# A helical minibinder against a DUF6894 domain

The target is a DUF6894 domain-containing protein from Alphaproteobacteria: MPLFRFEVRTPTHVMLTHGMELADHTAARVEAAKRIGTLLHDHAGEVWLDQEWQMDVTNETGLLLYVIQVNTMKSAATQGS

The starting binder has 66 residues: MTRRERQLRESREFAREVRRIIRALQREVREARRAGDVNLKSFARQLARNQAVYAQLQRQIRRLEQ

Modelled complex:
């Protein structure tokens, strides 16, 4: 089964995961979405402090296959809230 | 189509899409700077991240073309 790696970057952190064998690229996209969803669930407040998150999915040779970007924005009316 | 040929085609398509995102963000940064938008730093960081993605894709395209 092909190997995929998942790396998450925030403005202040880089988090690298272990390689994972998955059946195909559809499975890799689903796994990436699940991982970013888990991180958002577990760290929901942090996405409002570090507002630009990126997940990179690479194959066994380091070829970049997929990117997920999560960005948050605040209006000027909410400054200080 | 060979694995290399497929990866090259897919990388080129990905790079084109990222370039479109970069152009849109460049417009957003220009407007945010002119307007004093509180989100200027966020747009600039998004731009920088996409420029880095594009640079990585160009490197892998060159590697695949060898």
């Amino acid at each position: 089964m092909p190997l995929f790696r998942f790396e998450v970057r925030t403005p202040t952190h880089v988090m690298l995961t272990h390689g994972m064998e998955l059946a195909d690229h559809t499975a890799a996209r689903v796994e990436a979405a699940k991982r970013i969803g888990t991180l958002l669930h577990d760290h929901a407040g942090e996405v409002w402090l570090d507002q630009e998150w990126q997940m990179d999915v690479t194959n066994e040779t380091g070829l970049l296959l997929y990117v997920i970007q999560v960005n948050t924005m605040k209006s000027a009316a909410t400054q200080g809230s | 189509m060979t694995r290399r040929e497929r990866q090259l085609r897919e990388s080129r398509e990905f790079a084109r899409e990222v370039r479109r995102i970069i152009r849109a963000l460049q417009r957003e940064v220009r407007e945010a700077r002119r307007a004093g938008d509180v989100n200027l730093k966020s747009f600039a960081r998004q731009l920088a991240r996409n420029q880095a993605v594009y640079a990585q894709l160009q490197r892998q395209i060159r590697r695949l073309e060898q």

The site spans strands and loops. Target Leu63, Leu64 and Val67 form a hydrophobic patch that meets both binder helices. The second helix also crosses the target's polar Glu52, Gln69 and Asn71 and reaches its Met73, while the binder's connecting loop lies against target Ala76 and Gln79.

All structures and binding outcomes here are computed, and none is measured. Each mutant is built from and compared with the working design, meaning the best design so far.

## The hydrophobic patch, the loop and target Glu52

The first mutant changes binder Phe14 to Tyr, Phe43 to Ser and Arg63 to Lys. Phe14, on the first helix, rests against target Leu64 and Val67. On the second, Phe43 meets target Met73 and Arg63 grazes target Thr61. Binding is expected to decrease sharply, so the starting design stays. No reliable bound arrangement emerges. Adding hydroxyls at two oily contacts may be costly, but the replacements cannot be judged separately.

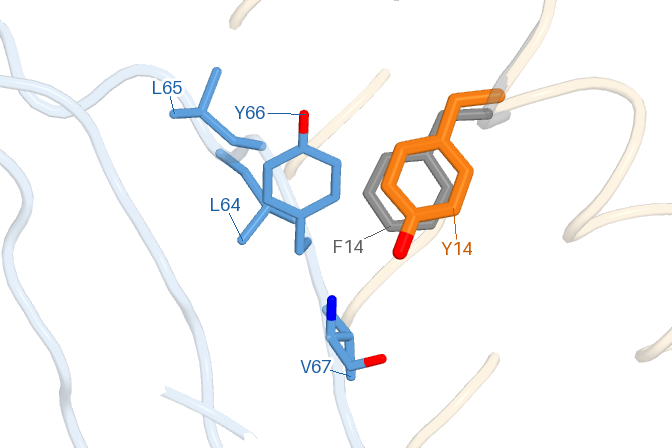
Binder Phe14 to Tyr beside target Leu64 through Val67, with the old side chain gray, the new one orange and target residues blue. The close-ups each come from a single predicted structure, whose polar contacts are dashed; the text goes by what most predictions agree on, which may be fewer bonds.

Next, binder Val38 goes to Ile and Lys41 to Arg. Val38, in the loop, touches target Ala76 and Gln79, while Lys41 has no lasting partner. Predicted binding remains comparable, and neither replacement is kept. Ile38 lies against target Lys74 and Gln79, and Arg41 stays free. Both replacements preserve side-chain character, which probably explains the indifference.

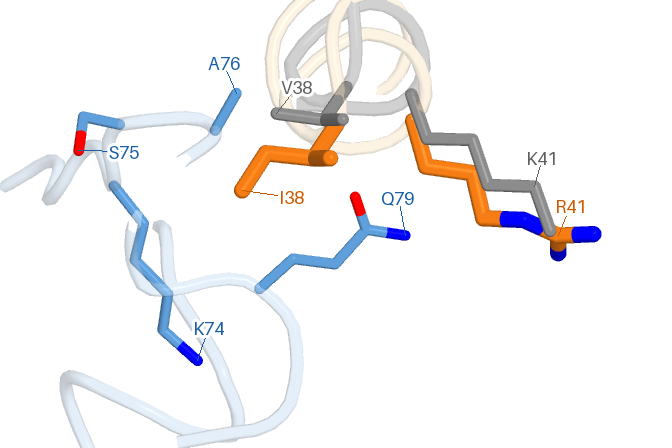
Binder Val38 to Ile and Lys41 to Arg, with target Lys74, Ser75, Ala76 and Gln79.

On the second helix, binder Arg45 goes to Ser and Leu64 to Phe. The arginine lies along target Glu52 and forms a salt bridge with it, and the leucine touches target Leu63. When you put these in, predicted affinity falls steeply, and the mutant is dropped. Binder Phe64 keeps the leucine's contact. Ser45 hydrogen-bonds to target Glu52, but binder Ser42 loses its own bond there. A short, neutral serine is probably a poor substitute for a charge partner, though the bulkier phenylalanine may also contribute.

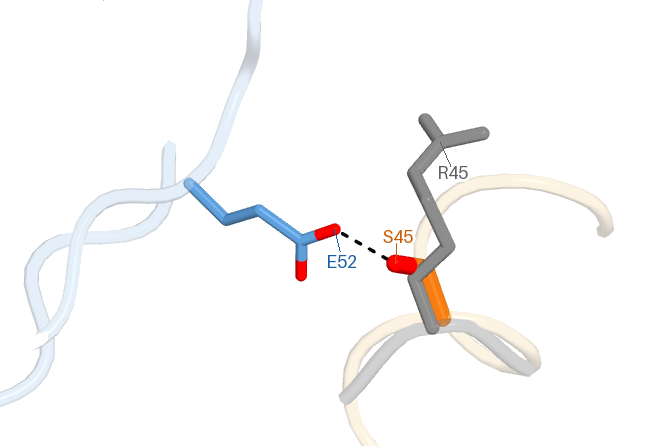
Binder Arg45 to Ser beside target Glu52.

Binder Phe14 to Lys and Arg45 to Asn alter the ring on the hydrophobic patch and the bridge to target Glu52. This mutant's modelled binding is far weaker than that of the working design, which stands. Its placement is too uncertain to read contacts from. Plausibly, lysine's charge suits the oily patch poorly, while asparagine cannot offset the glutamate's charge.

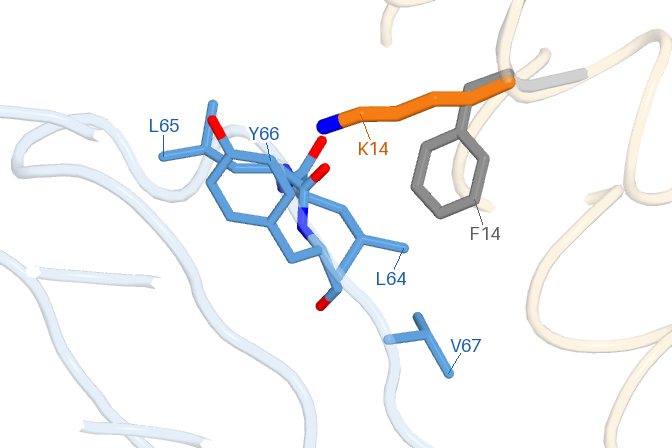
Binder Phe14 to Lys, overlaid on the earlier pose, with target Leu64 through Val67.

## Around target Leu64 and the neighboring strands

On the second helix, binder Gln56 goes to Glu and Arg63 to Leu. The glutamine rests on target Leu64, and the arginine brushes target Thr61. Predicted affinity shows a decline, so both replacements are discarded. Neither new residue holds a contact. Binder Gln60 gains a hydrogen bond to the backbone of target Gly62, but binder Leu64 leaves target Leu63. The lost packing may outweigh the added bond.

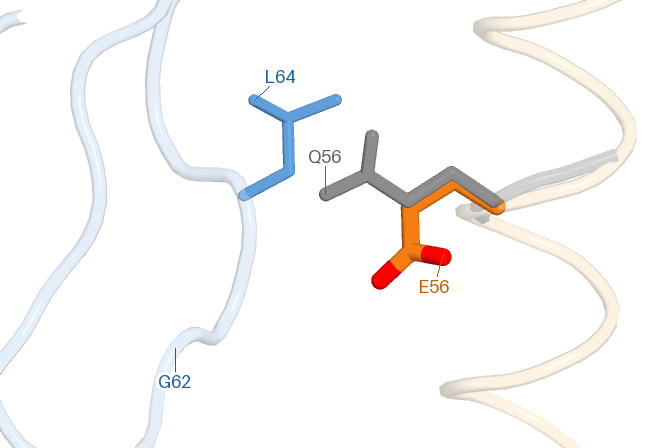
Binder Gln56 to Glu near target Gly62 and Leu64.

Another mutant changes binder Val38 to Gln and Gln56 to Arg. The valine touches target Ala76 and Gln79, and the original glutamine touches target Leu64. Predicted binding is better, and this becomes the working design. Both positions keep their packing. Gln38 adds a hydrogen bond to the backbone of target Ser75, while Arg56 forms a salt bridge with target Asp56 and bonds to the backbone of target Gly62. Arginine's reach and positive charge seem to suit this acidic spot, which may have repelled the earlier glutamate. Either replacement could account for the gain.

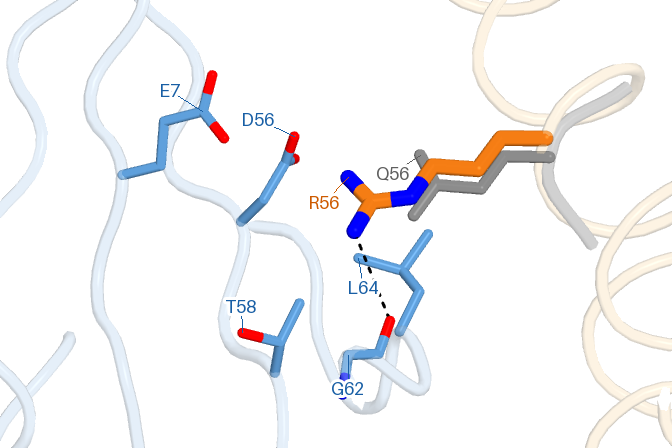
Binder Gln56 to Arg among target Glu7, Asp56, Thr58, Gly62 and Leu64.

Now binder Phe14 goes to Leu, Gln38 to Pro and Arg56 to His. Phe14 currently covers target Leu64, Leu65 and Val67, and the other two make the contacts just described. Binding is expected to decrease, and the working design is retained. Leu14 only skims the patch, Pro38 loses the backbone bond, and His56 keeps just the packing on target Leu64. Binder Arg49 gains a bond to the backbone of target Thr10. Histidine is short and mostly neutral, so the missing salt bridge is one likely cost.

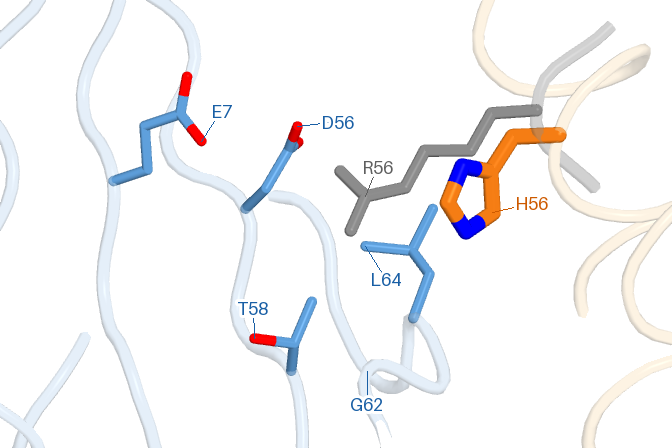
Binder Arg56 to His among target Glu7, Asp56, Thr58, Gly62 and Leu64.

The next mutant changes binder Arg3 to Glu, Phe14 to Leu and Arg49 to Met. Arg3 pairs with target Glu60, and Phe14 covers the patch. Arg49 lies against target Glu52 and Gln69 and hydrogen-bonds to target Asn71. Computed binding remains comparable, and nothing is carried forward. Glu3 has no stable partner, Leu14 grazes target Leu65, and Met49 settles against target Glu52 and Gln54. The lost bridge and ring may be dispensable, or methionine may compensate for them.

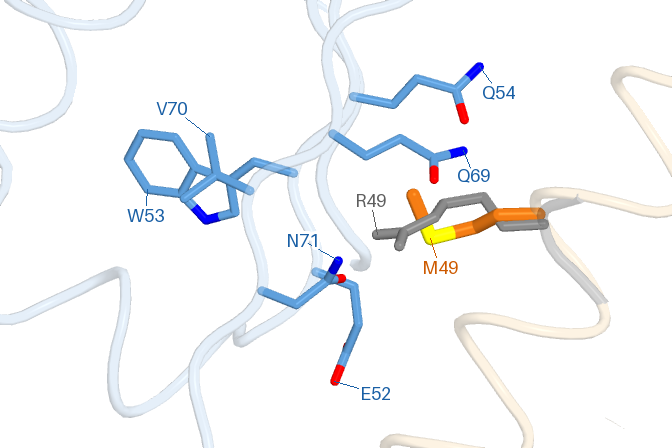
Binder Arg49 to Met with target Glu52, Gln54, Gln69 and Asn71.

## From target Met73 across to the hydrophobic patch

Along the second helix, binder Asn39 goes to Met, Leu57 to Phe and Gln60 to Met. Asn39 touches target Met73 and bonds to the backbone of target Lys74. Leu57 and Gln60 both meet target Leu64, with Gln60 also bonding to its backbone and touching target Leu63. With these in place, predicted affinity falls sharply, and the mutant is set aside. No dependable pose is found. Methionine cannot reproduce an amide's hydrogen bonding, and phenylalanine may crowd the patch.

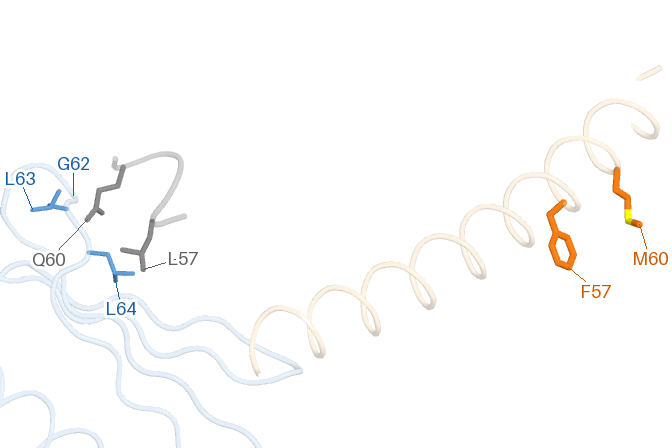
Binder Gln60 to Met and Leu57 to Phe, overlaid on the earlier pose, with target Gly62, Leu63 and Leu64.

Binder Gln38 to Ser comes with Phe43 to Met. The glutamine contacts target Ser75, Ala76 and Gln79, and the ring leans on target Met73. This mutant's predicted binding is on par with that of the working design, which stays. Ser38 touches target Ala76 and bonds to its backbone, while Met43 only brushes target Met73. One backbone bond apparently substitutes for another, and close packing at binder position 43 may be optional.

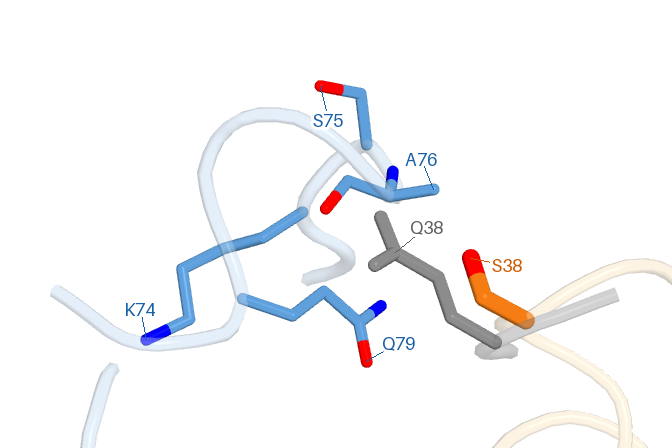
Binder Gln38 to Ser beside target Lys74, Ser75, Ala76 and Gln79.

Next come binder Phe14 to Tyr, Arg45 to Tyr and Leu57 to Ile. Phe14 and Leu57 share target Leu64, and Arg45 pairs with target Glu52. Predicted affinity shows a large decline, so none is adopted. Without a trustworthy pose the cause is uncertain, but the lost charge, a hydroxyl on the patch and isoleucine's branching near the helix backbone are all candidates.

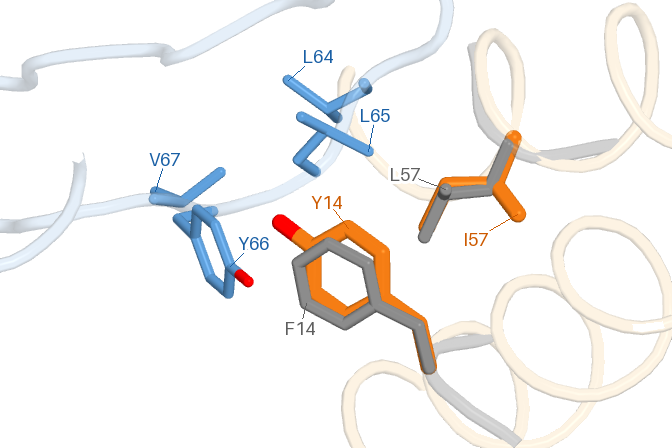
Binder Phe14 to Tyr and Leu57 to Ile, overlaid on the earlier pose, with target Leu64 through Val67.

Another mutant changes binder Gln7 to Glu, Gln38 to Pro and Arg49 to Met. Gln7, on the first helix, touches target Leu63. Gln38 meets target Ser75, Ala76 and Gln79, and Arg49 meets target Glu52, Gln69 and Asn71. Modelled binding is better, and all three replacements enter the working design. Glu7 still touches target Leu63, Pro38 rests on target Gln79, and Met49 lies against target Glu52 and Gln54. Since hydrogen bonds are lost, the contacts do not readily explain the gain. Proline may stiffen the loop, and methionine sheds water more easily than arginine. Yet Pro38 has appeared in a poorer mutant and Met49 in a neutral one, so context seems to matter.

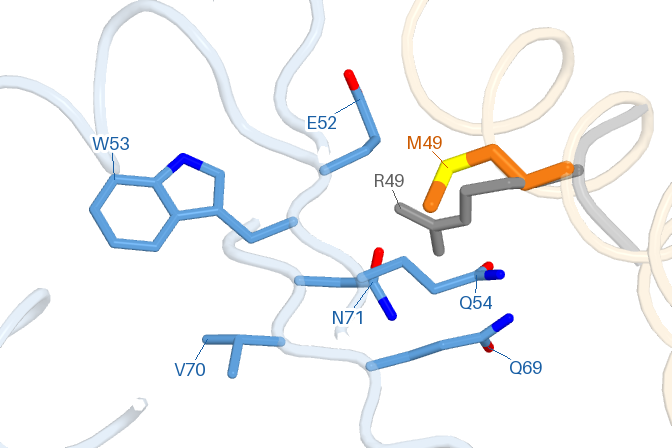
Binder Arg49 to Met facing target Glu52 through Gln54 and Gln69 through Asn71.

Binder Asn39 now goes to Met, Ser42 to Thr and Leu64 to Asn. Asn39 bonds to target Gln79 and the backbone of target Lys74, Ser42 bonds to target Glu52, and the leucine grazes target Leu63. Binding is expected to decrease greatly, leaving the working design unchanged. Asn64 still grazes its partner, but Met39 and Thr42 trade the hydrogen bonds for packing on target Met73. Binder Pro38, Phe43 and Gln46 lose target Gln79, Met73 and Asn71, respectively. The small polar residues may have held this region in register.

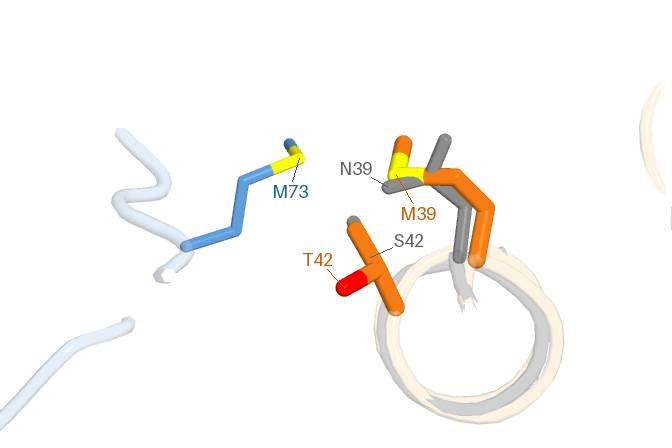
Binder Asn39 to Met and Ser42 to Thr near target Met73, with the old binder overlaid on the new pose.

The following mutant changes binder Phe14 to Tyr, Met49 to Gln and Arg56 to Met. Phe14 now covers target Leu64, Tyr66 and Val67, Met49 touches target Glu52 and Gln54, and Arg56 engages target Asp56, Gly62 and Leu64. Predicted binding deteriorates severely, and the mutant is discarded. As with every Tyr14 mutant, no convincing pose appears. That casts suspicion on the hydroxyl, although removing the charge at binder position 56 could also hurt.

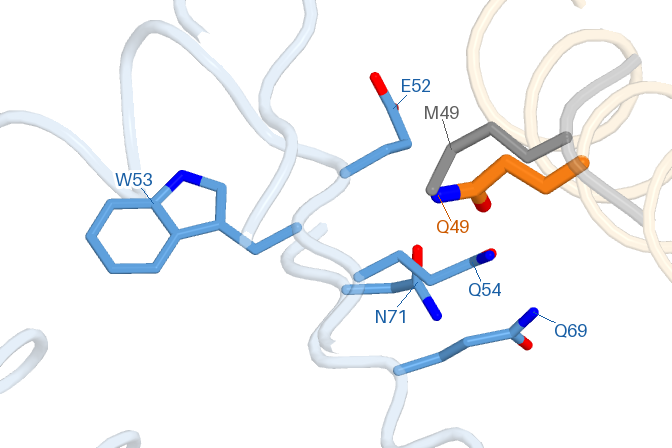
Binder Met49 to Gln with target Glu52, Trp53, Gln54, Gln69 and Asn71.

## The helices beside the contact surface

Binder Val18 goes to Ala on the first helix and Gln58 to Leu on the second. Neither original residue has a lasting target contact. When you put these in, predicted affinity holds, and the working design stays. The new side chains also remain off the target, probably explaining the level result.

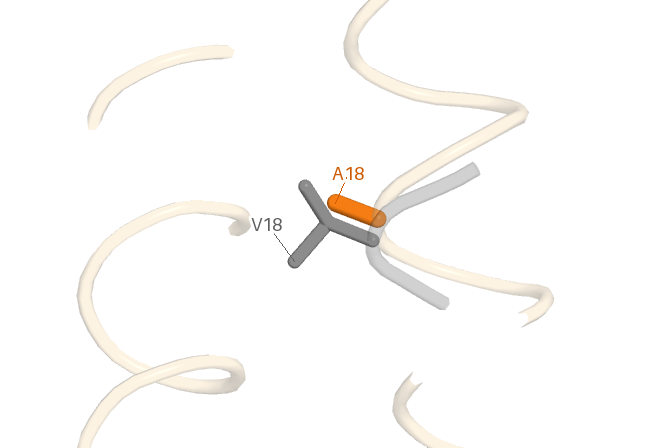
Binder Val18 to Ala, with no target residue close enough to draw.

Binder Glu10 to Asp and Val18 to Ala shorten two first-helix residues that lack steady target partners. Predicted binding is on par with that of the working design, and neither is kept. No new contact forms, suggesting that these positions tolerate modest trimming.

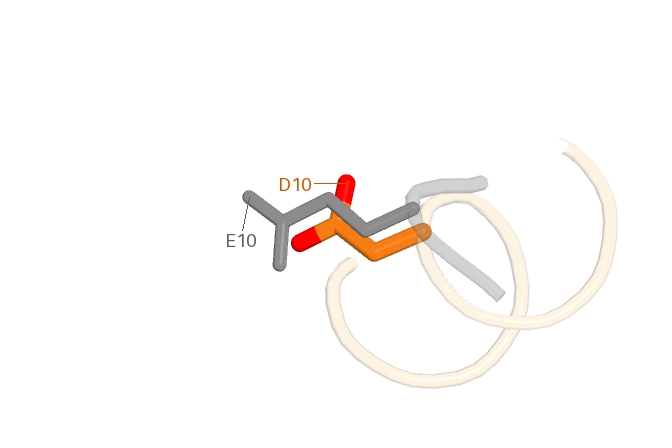
Binder Glu10 to Asp, with no target residue close enough to draw.

## The interface as a whole

The best design carries Gln7 to Glu, Val38 to Pro, Arg49 to Met and Gln56 to Arg. Its interface is confidently modelled, and it is predicted to bind better than the start: MTRRERELRESREFAREVRRIIRALQREVREARRAGDPNLKSFARQLAMNQAVYARLQRQIRRLEQ

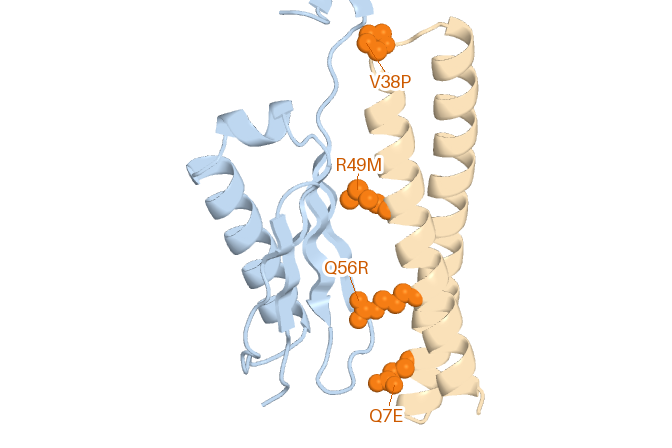
The final complex, with the target pale blue, the binder pale orange and side chains that differ from the start as orange spheres.

The predictions favor hydrophobic packing flanked by specific polar contacts, though no replacement is tested alone. Binder Phe14 and Leu57 cover the patch around target Leu64, while binder Gln60 bonds to its backbone. Long, positive side chains at binder positions 45 and 56 pair with target Glu52 and Asp56. Small hydrogen-bonding residues, binder Asn39 and Ser42, appear to anchor the start of the second helix. Binder Glu7, Pro38 and Met49 are favored as a set, while binder positions 10, 18, 38, 41 and 58 allow some variety.

The predictions disfavor combinations that put tyrosine or lysine at binder position 14, remove the positive charge at 45 or 56, or place methionine at 39. Mutants replacing binder Leu57 or Leu64 also fare badly, so keeping both leucines is the cautious choice.